User: The target is a BrnT family toxin: MKIEFDEEKRQRTLADRGLDFADATLVFDGPKFTVLDDREDYGEERFLTLGYLGDRLVAIIWTPRGAARRVISMRKCIDRERRKFRRFVGRSG

The starting design is a nanobody, numbered sequentially along its chain: QVQLVESGGGLVQPGGSLRLSCAASGFTISSSSMTWVRQAPGKGPEWIAVIFASGRPDRTDSTKGRFTISRDNAKNTLYLQMTSLKPEDTALYYCAKFTSSDSDGEYRGPGTQVTVSS

How does it sit on the target?

Expert: Its framework residues V37, P45 and W47 gather around target F88, and W47 also lies against target K32, F33 and T34. In CDR2, F52 touches target T34 and F47, while D58 pairs with target K32 and R69. CDR3 reaches target F33, L36 and D38 and the helix bearing K84. All structures and binding outcomes here are computer predictions, not measurements.

User: Binder P57, in CDR2, has no steady contact with the target. Is the mutant with P to Y at position 57 a stronger binder than the start?

Expert: Yes, it is predicted to be stronger, and it becomes the parent sequence. Y57 has no steady contact either, but binder V50 now rests against target T34. Replacing the rigid proline may let the loop settle differently.

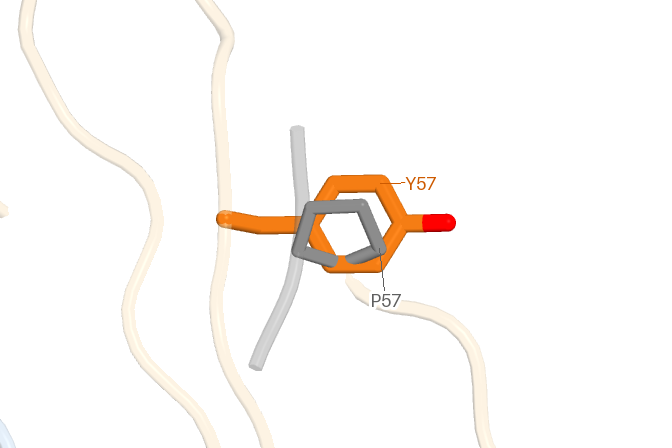
P to Y at position 57, with the old side chain gray and the new one orange; target residues, blue in other close-ups, are too distant to appear. Each close-up shows one of several predicted models, with close polar atoms joined by dashes; the description keeps to bonds found in a majority of the models.

User: Binder D58 forms salt bridges with target K32 and R69, and both touches and hydrogen-bonds to target T34. Could D to Q at position 58 boost binding?

Expert: No, predicted binding falls sharply. No reliable bound structure emerges. Glutamine can hydrogen-bond, but it is longer and neutral, so it probably cannot satisfy those basic side chains.

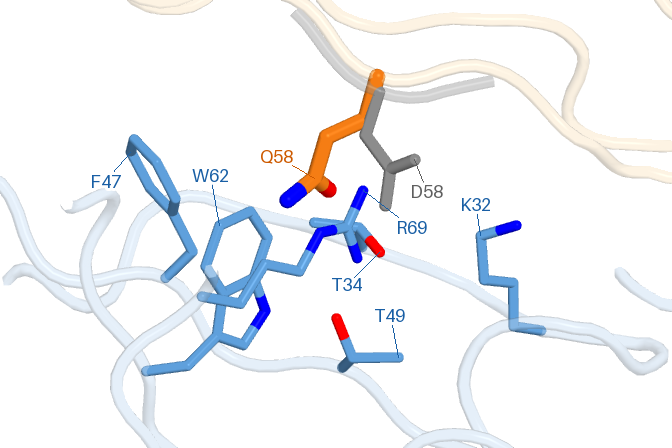
D to Q at position 58, overlaid on the parent pose, with target K32, T34 and R69.

User: Up, down or flat: binding after D to W at position 58, replacing that same salt-bridging aspartate?

Expert: Far down, in the prediction. The mutant cannot be placed on the target with confidence. Tryptophan removes the charge and probably crowds this polar site.

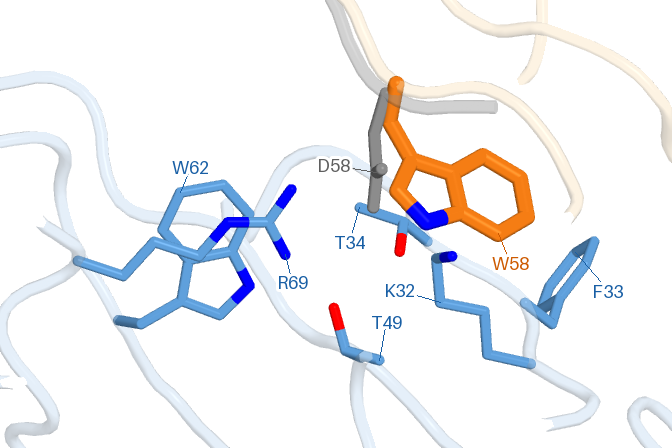
D to W at position 58, overlaid on the parent pose, with target K32, T34, W62 and R69.

User: In the parent sequence, R56 rests on target P64, while S100 hydrogen-bonds to target L36 and D38. Is a mutant with R to I at position 56 and S to A at position 100 stronger?

Expert: Yes, predicted binding is stronger, and both mutations carry forward. I56 still touches target P64. A100 bonds through its backbone to target L36 and D38 and leans on R39. Binder T99 and S101 gain hydrogen bonds to target D38, and T99 also meets target L36. Isoleucine plausibly suits the nonpolar proline ring, and backbone pairing needs no hydroxyl, but the two contributions cannot be separated.

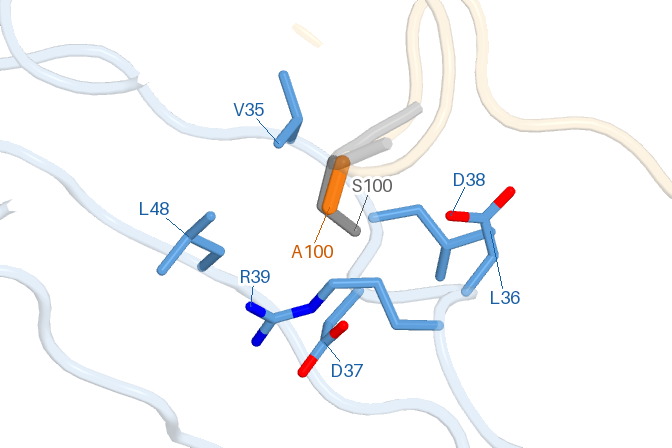
S to A at position 100, with target L36, D38 and R39.

User: Binder S33, in CDR1, grazes target L36, and binder D58 holds target K32, T34 and R69. Could S to W at position 33 with D to Y at position 58 boost binding?

Expert: No, a large loss is predicted. There is no dependable structure to inspect. Losing the aspartate is the likely cause, given the earlier mutants, and the effect of W33 remains unknown.

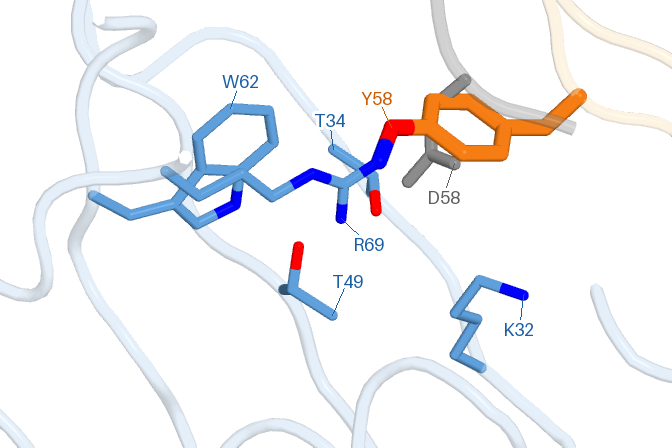
D to Y at position 58, with target K32, T34 and R69.

User: Binder S54, in CDR2, hydrogen-bonds to target E45 through its backbone and side chain. Is binding up, down or flat after S to F at position 54 plus D to M at position 58, the partner of target K32 and R69?

Expert: Steeply down, as computed. The binding mode is uncertain. Both mutations replace polar partners of charged residues with hydrophobic ones, though losing D58 could explain the drop alone.

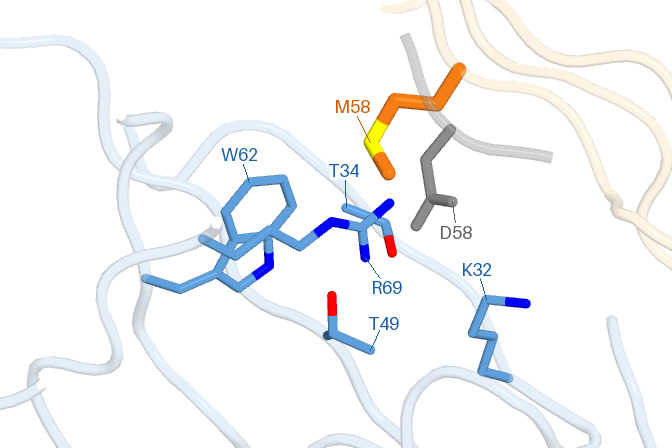
D to M at position 58, with target K32, T34 and R69.

User: Binder I29, in CDR1, makes no lasting target contact. Does I to F at position 29 give a stronger binder than the parent sequence?

Expert: Yes, it is modelled as stronger, and F29 joins the parent sequence. It makes no lasting contact either, so the interface contacts do not explain the gain.

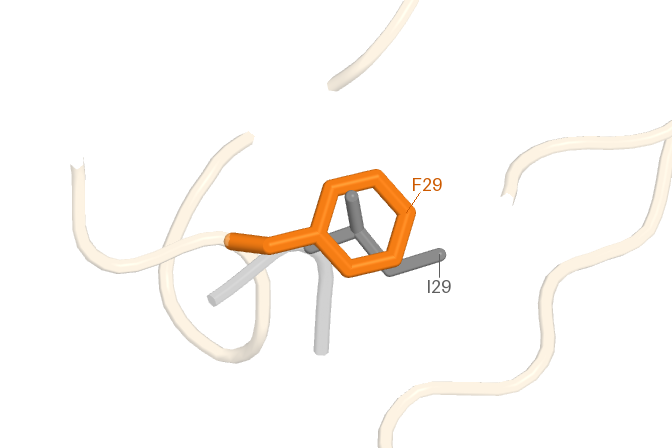
I to F at position 29, with no target residue near enough to draw.

User: In CDR3, F98 lies against target F33 and V35, and D104 forms a salt bridge with target K84. Could F to I at position 98 with D to F at position 104 boost binding?

Expert: No, predicted binding stays level, so the parent sequence stands. I98 touches target V35 and F88, while F104 lies on target F33 and K84. New nonpolar contact may offset the lost salt bridge, or neither change may matter much.

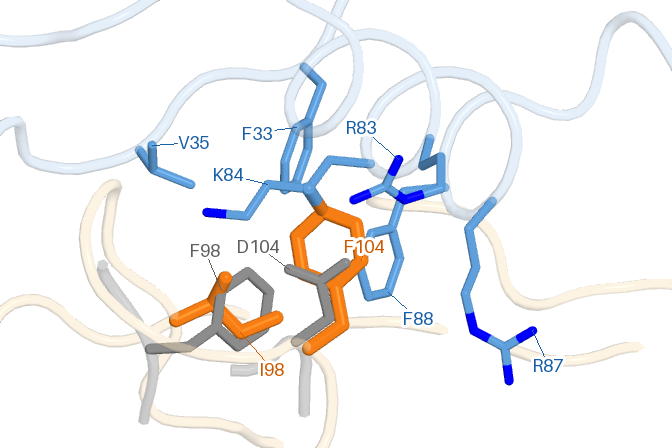
F to I at position 98 and D to F at position 104, with target F33, V35, K84 and F88.

User: Binder S103, in CDR3, has no regular target partner. Up, down or flat after S to D at position 103?

Expert: Flat, by prediction, and the mutation is not kept. D103 gains a salt bridge to target R80, which perhaps only repays the cost of taking those charges away from water.

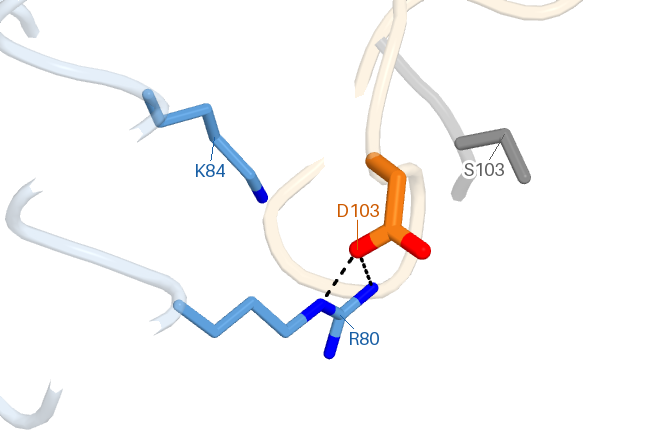
S to D at position 103, with target R80 and K84.

User: Binder D58 still engages target K32, T34 and R69. Is the mutant with only D to Y at position 58 stronger than the parent sequence?

Expert: No, it is predicted to be far weaker. No convincing complex forms in the model. Tyrosine is thus damaging without W33, probably because it is bulky and uncharged.

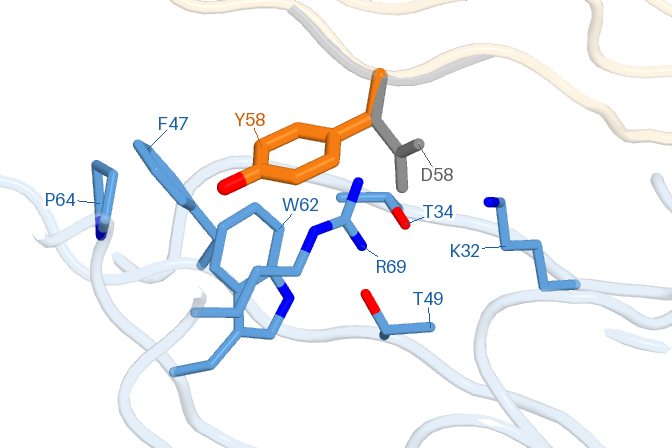
D to Y at position 58, overlaid on the parent pose, with target K32, T34 and R69.

User: Could S to Y at position 54, replacing the serine bonded to target E45, boost binding?

Expert: No, binding is predicted to weaken. Y54 touches target E45 without hydrogen-bonding to it, and binder A53 loses its backbone bond there too. Binder S33 and I56 lose contact with target L36 and F47, respectively. The large ring seems to displace the loop.

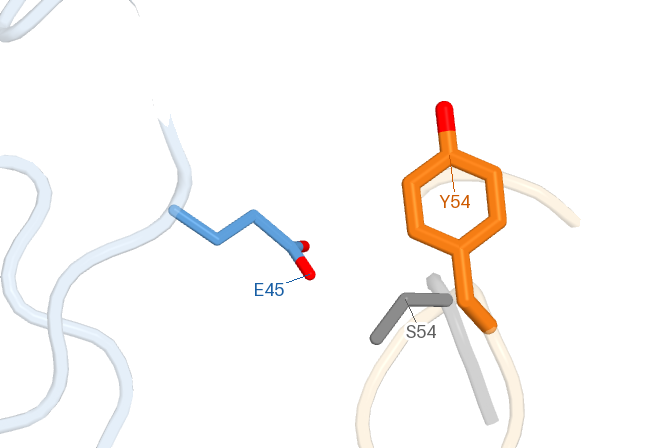
S to Y at position 54, with target E45.

User: Binder F52 sits on target strand residues V35, L36 and F47. Up, down or flat after F to R at position 52?

Expert: Down by a wide predicted margin. R52 still reaches target L36 and F47 and adds a salt bridge to E45, while binder D58 picks up target W62. However, binder A53 and S54 lose their backbone bonds to target E45. A charge probably suits this hydrophobic patch poorly, even with a partner nearby.

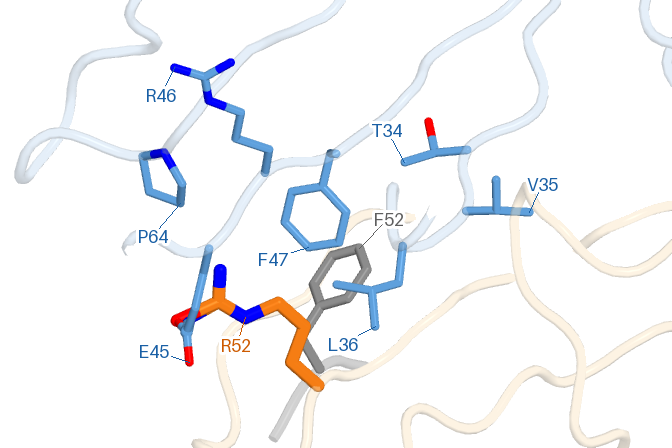
F to R at position 52, with target V35, L36, E45 and F47.

User: Binder S54 bonds to target E45, while T99, in CDR3, touches target L36 and hydrogen-bonds to D38. Is a mutant with S to F at position 54 and T to W at position 99 stronger?

Expert: No, it is computed to be much weaker. F54 merely rests on target E45, and W99 only brushes target V35, D38 and K84. The backbone bonds from binder A53 to target E45 and from binder A100 to target L36 disappear. Bulk may unseat both loops, though each mutation's share is unclear.

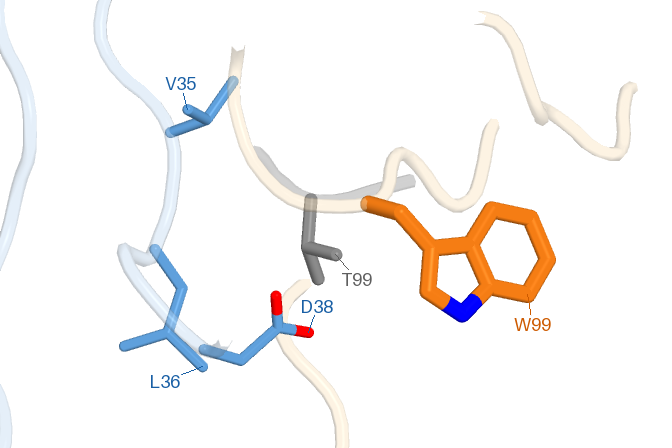
T to W at position 99, with target V35, L36 and D38.

User: Binder D104 pairs with target K84. Could D to E at position 104 boost binding?

Expert: No, binding is expected to stay level, and D104 is retained. E104 has no steady contact, but binder E106 takes over the salt bridge to target K84, which may compensate.

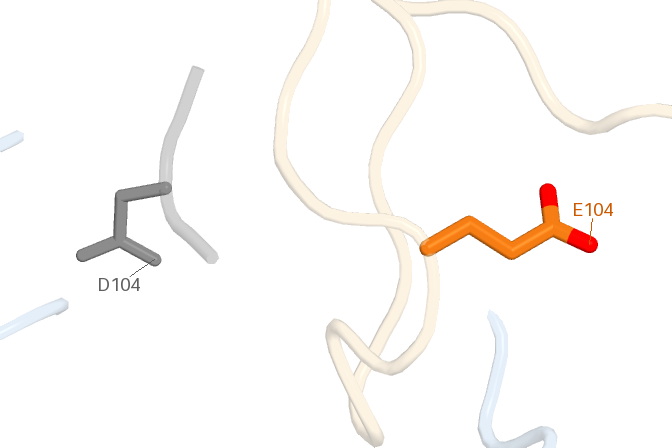
D to E at position 104, with the parent overlaid on the new pose and no target residue near enough to draw.

User: The ring of binder F98 lies on target F33 and V35. Up, down or flat after F to D at position 98?

Expert: Flat, in the prediction, and F98 stays. D98 forms a salt bridge with target K84, apparently an even trade for the nonpolar contacts.

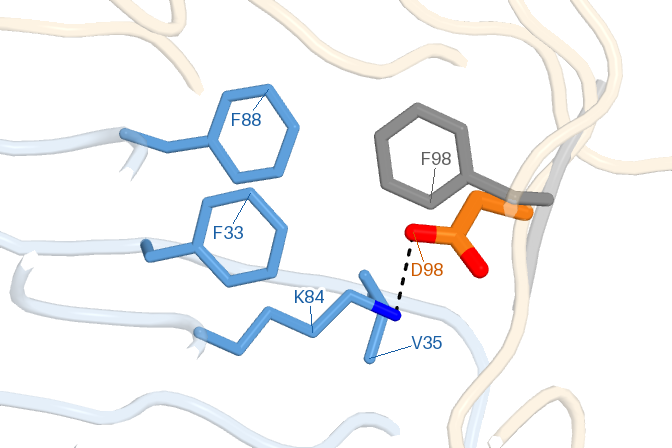
F to D at position 98, with target F33, V35, K84 and F88.

User: Binder T99 contacts target L36 and D38, and binder D104 pairs with target K84. Is a mutant with T to R at position 99 and D to Y at position 104 stronger than the parent sequence?

Expert: No, it is predicted to be weaker. R99 forms a salt bridge with target D38, and Y104 lies against target F33, V35 and K84. Yet binder S33 leaves target L36, and binder A53 and S54 lose their backbone bonds to target E45. Since position 104 has tolerated another aromatic, the long arginine is the likelier cause, though it is not tried alone.

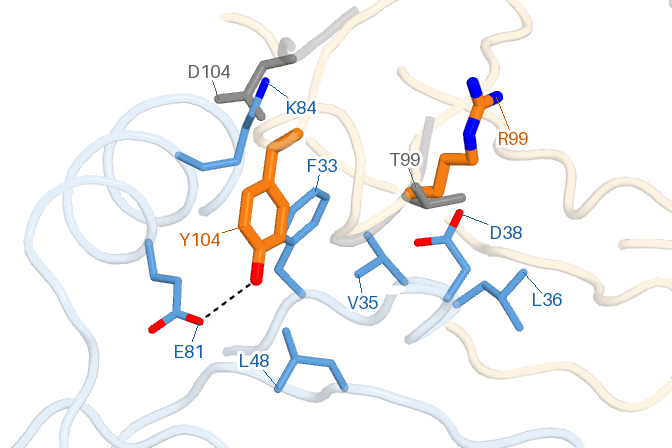
T to R at position 99 and D to Y at position 104, with the parent overlaid on the new pose, beside target F33, V35, D38 and K84.

User: Could D to E at position 58 with D to Q at position 104 boost binding? The first aspartate holds target K32, T34 and R69, and the second holds target K84.

Expert: No, predicted binding drops greatly. E58 keeps the salt bridges and hydrogen bond, but binder W47 and R59 lose their contacts with target K32. Q104 has no steady partner, while binder D102 and E106 pair with target K84. Given the tolerance at 104, glutamate's extra length at 58 is the probable cause, though it is not isolated.

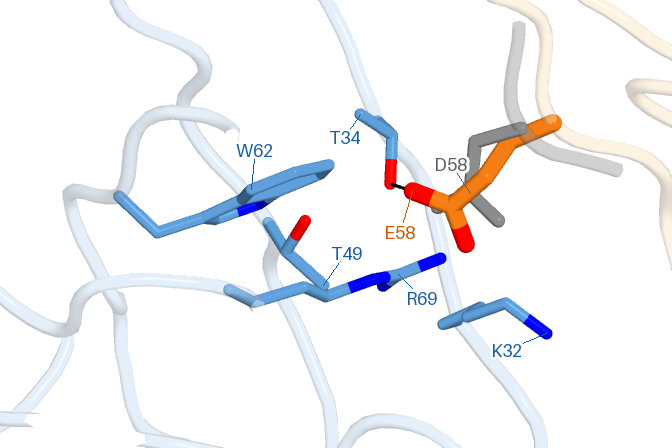
D to E at position 58, with target K32, T34 and R69.

User: Up, down or flat after D to S at position 104, again replacing the partner of target K84?

Expert: Flat, as modelled, leaving the parent sequence unchanged. S104 only skims target R87, suggesting that the salt bridge is dispensable.

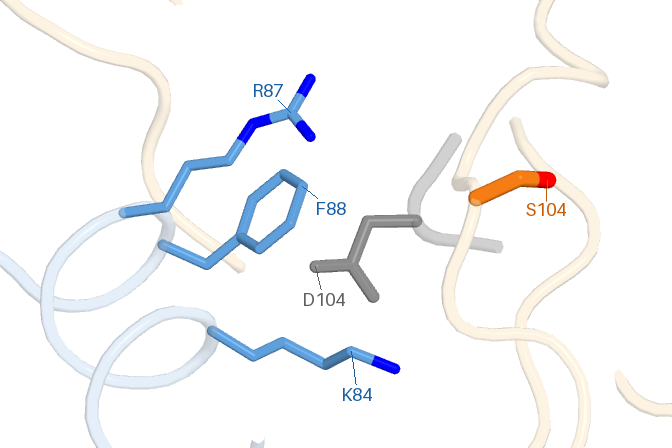
D to S at position 104, with target K84, R87 and F88.

User: Binder S54 and S101 hydrogen-bond to target E45 and D38, respectively. Is a mutant with S to M at position 54 and S to G at position 101 stronger?

Expert: No, predicted binding is weaker. M54 rests on target E45 without those bonds, and G101 hardly reaches target D38. Nearby packing also shifts, with binder I56 leaving target F47. Lost hydrogen bonding to either acid could be responsible.

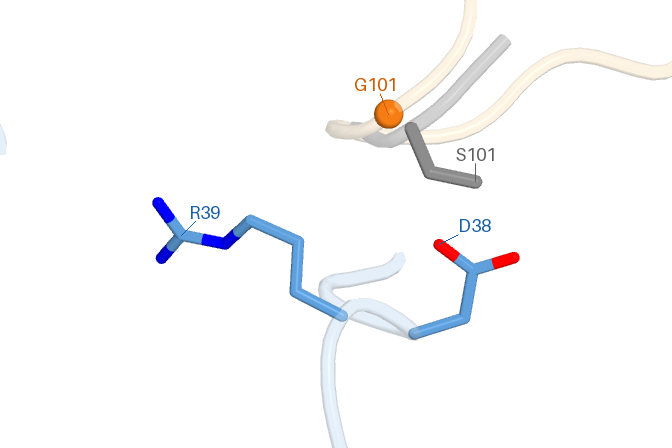
S to G at position 101, with target D38 and R39.

User: Which design comes out best overall?

Expert: The one carrying I to F at position 29, R to I at position 56, P to Y at position 57 and S to A at position 100. It is predicted to bind far better than the start, with a confidently modelled interface.

Its sequence is: QVQLVESGGGLVQPGGSLRLSCAASGFTFSSSSMTWVRQAPGKGPEWIAVIFASGIYDRTDSTKGRFTISRDNAKNTLYLQMTSLKPEDTALYYCAKFTASDSDGEYRGPGTQVTVSS

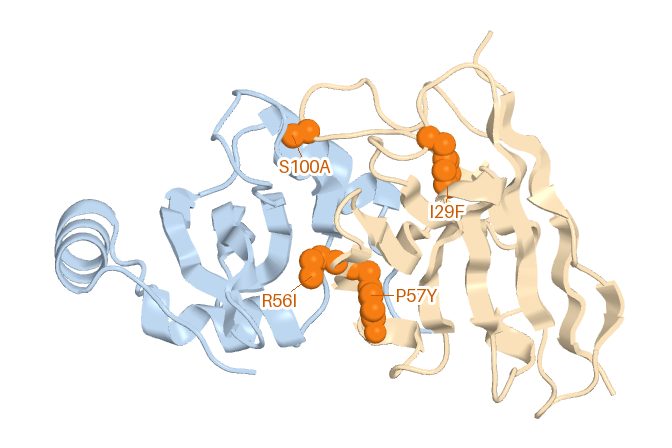
The final complex, with the target pale blue, the binder pale orange and side chains that differ from the start as orange spheres.

User: What does this target want from a binder?

Expert: The predictions favor aspartate at binder position 58, facing target K32, T34 and R69, and phenylalanine at 52, on target V35, L36 and F47. They favor small hydroxyl-bearing residues beside the target's acids: binder S54 at target E45, and binder T99 and S101 at target D38. Binder I56 and A100 are favored as a pair, with A100 bonded backbone to backbone with target L36. Aromatics at binder 29 and 57 help without steady target contact. The framework patch around target F88 persists but is untested by mutation, while binder positions 98, 103 and 104 tolerate change.

The predictions argue against replacing binder D58, probably even with glutamate, and against arginine at 52 or large side chains at 54 and probably 99. They give little reason to add a salt bridge, especially where it costs backbone hydrogen bonds.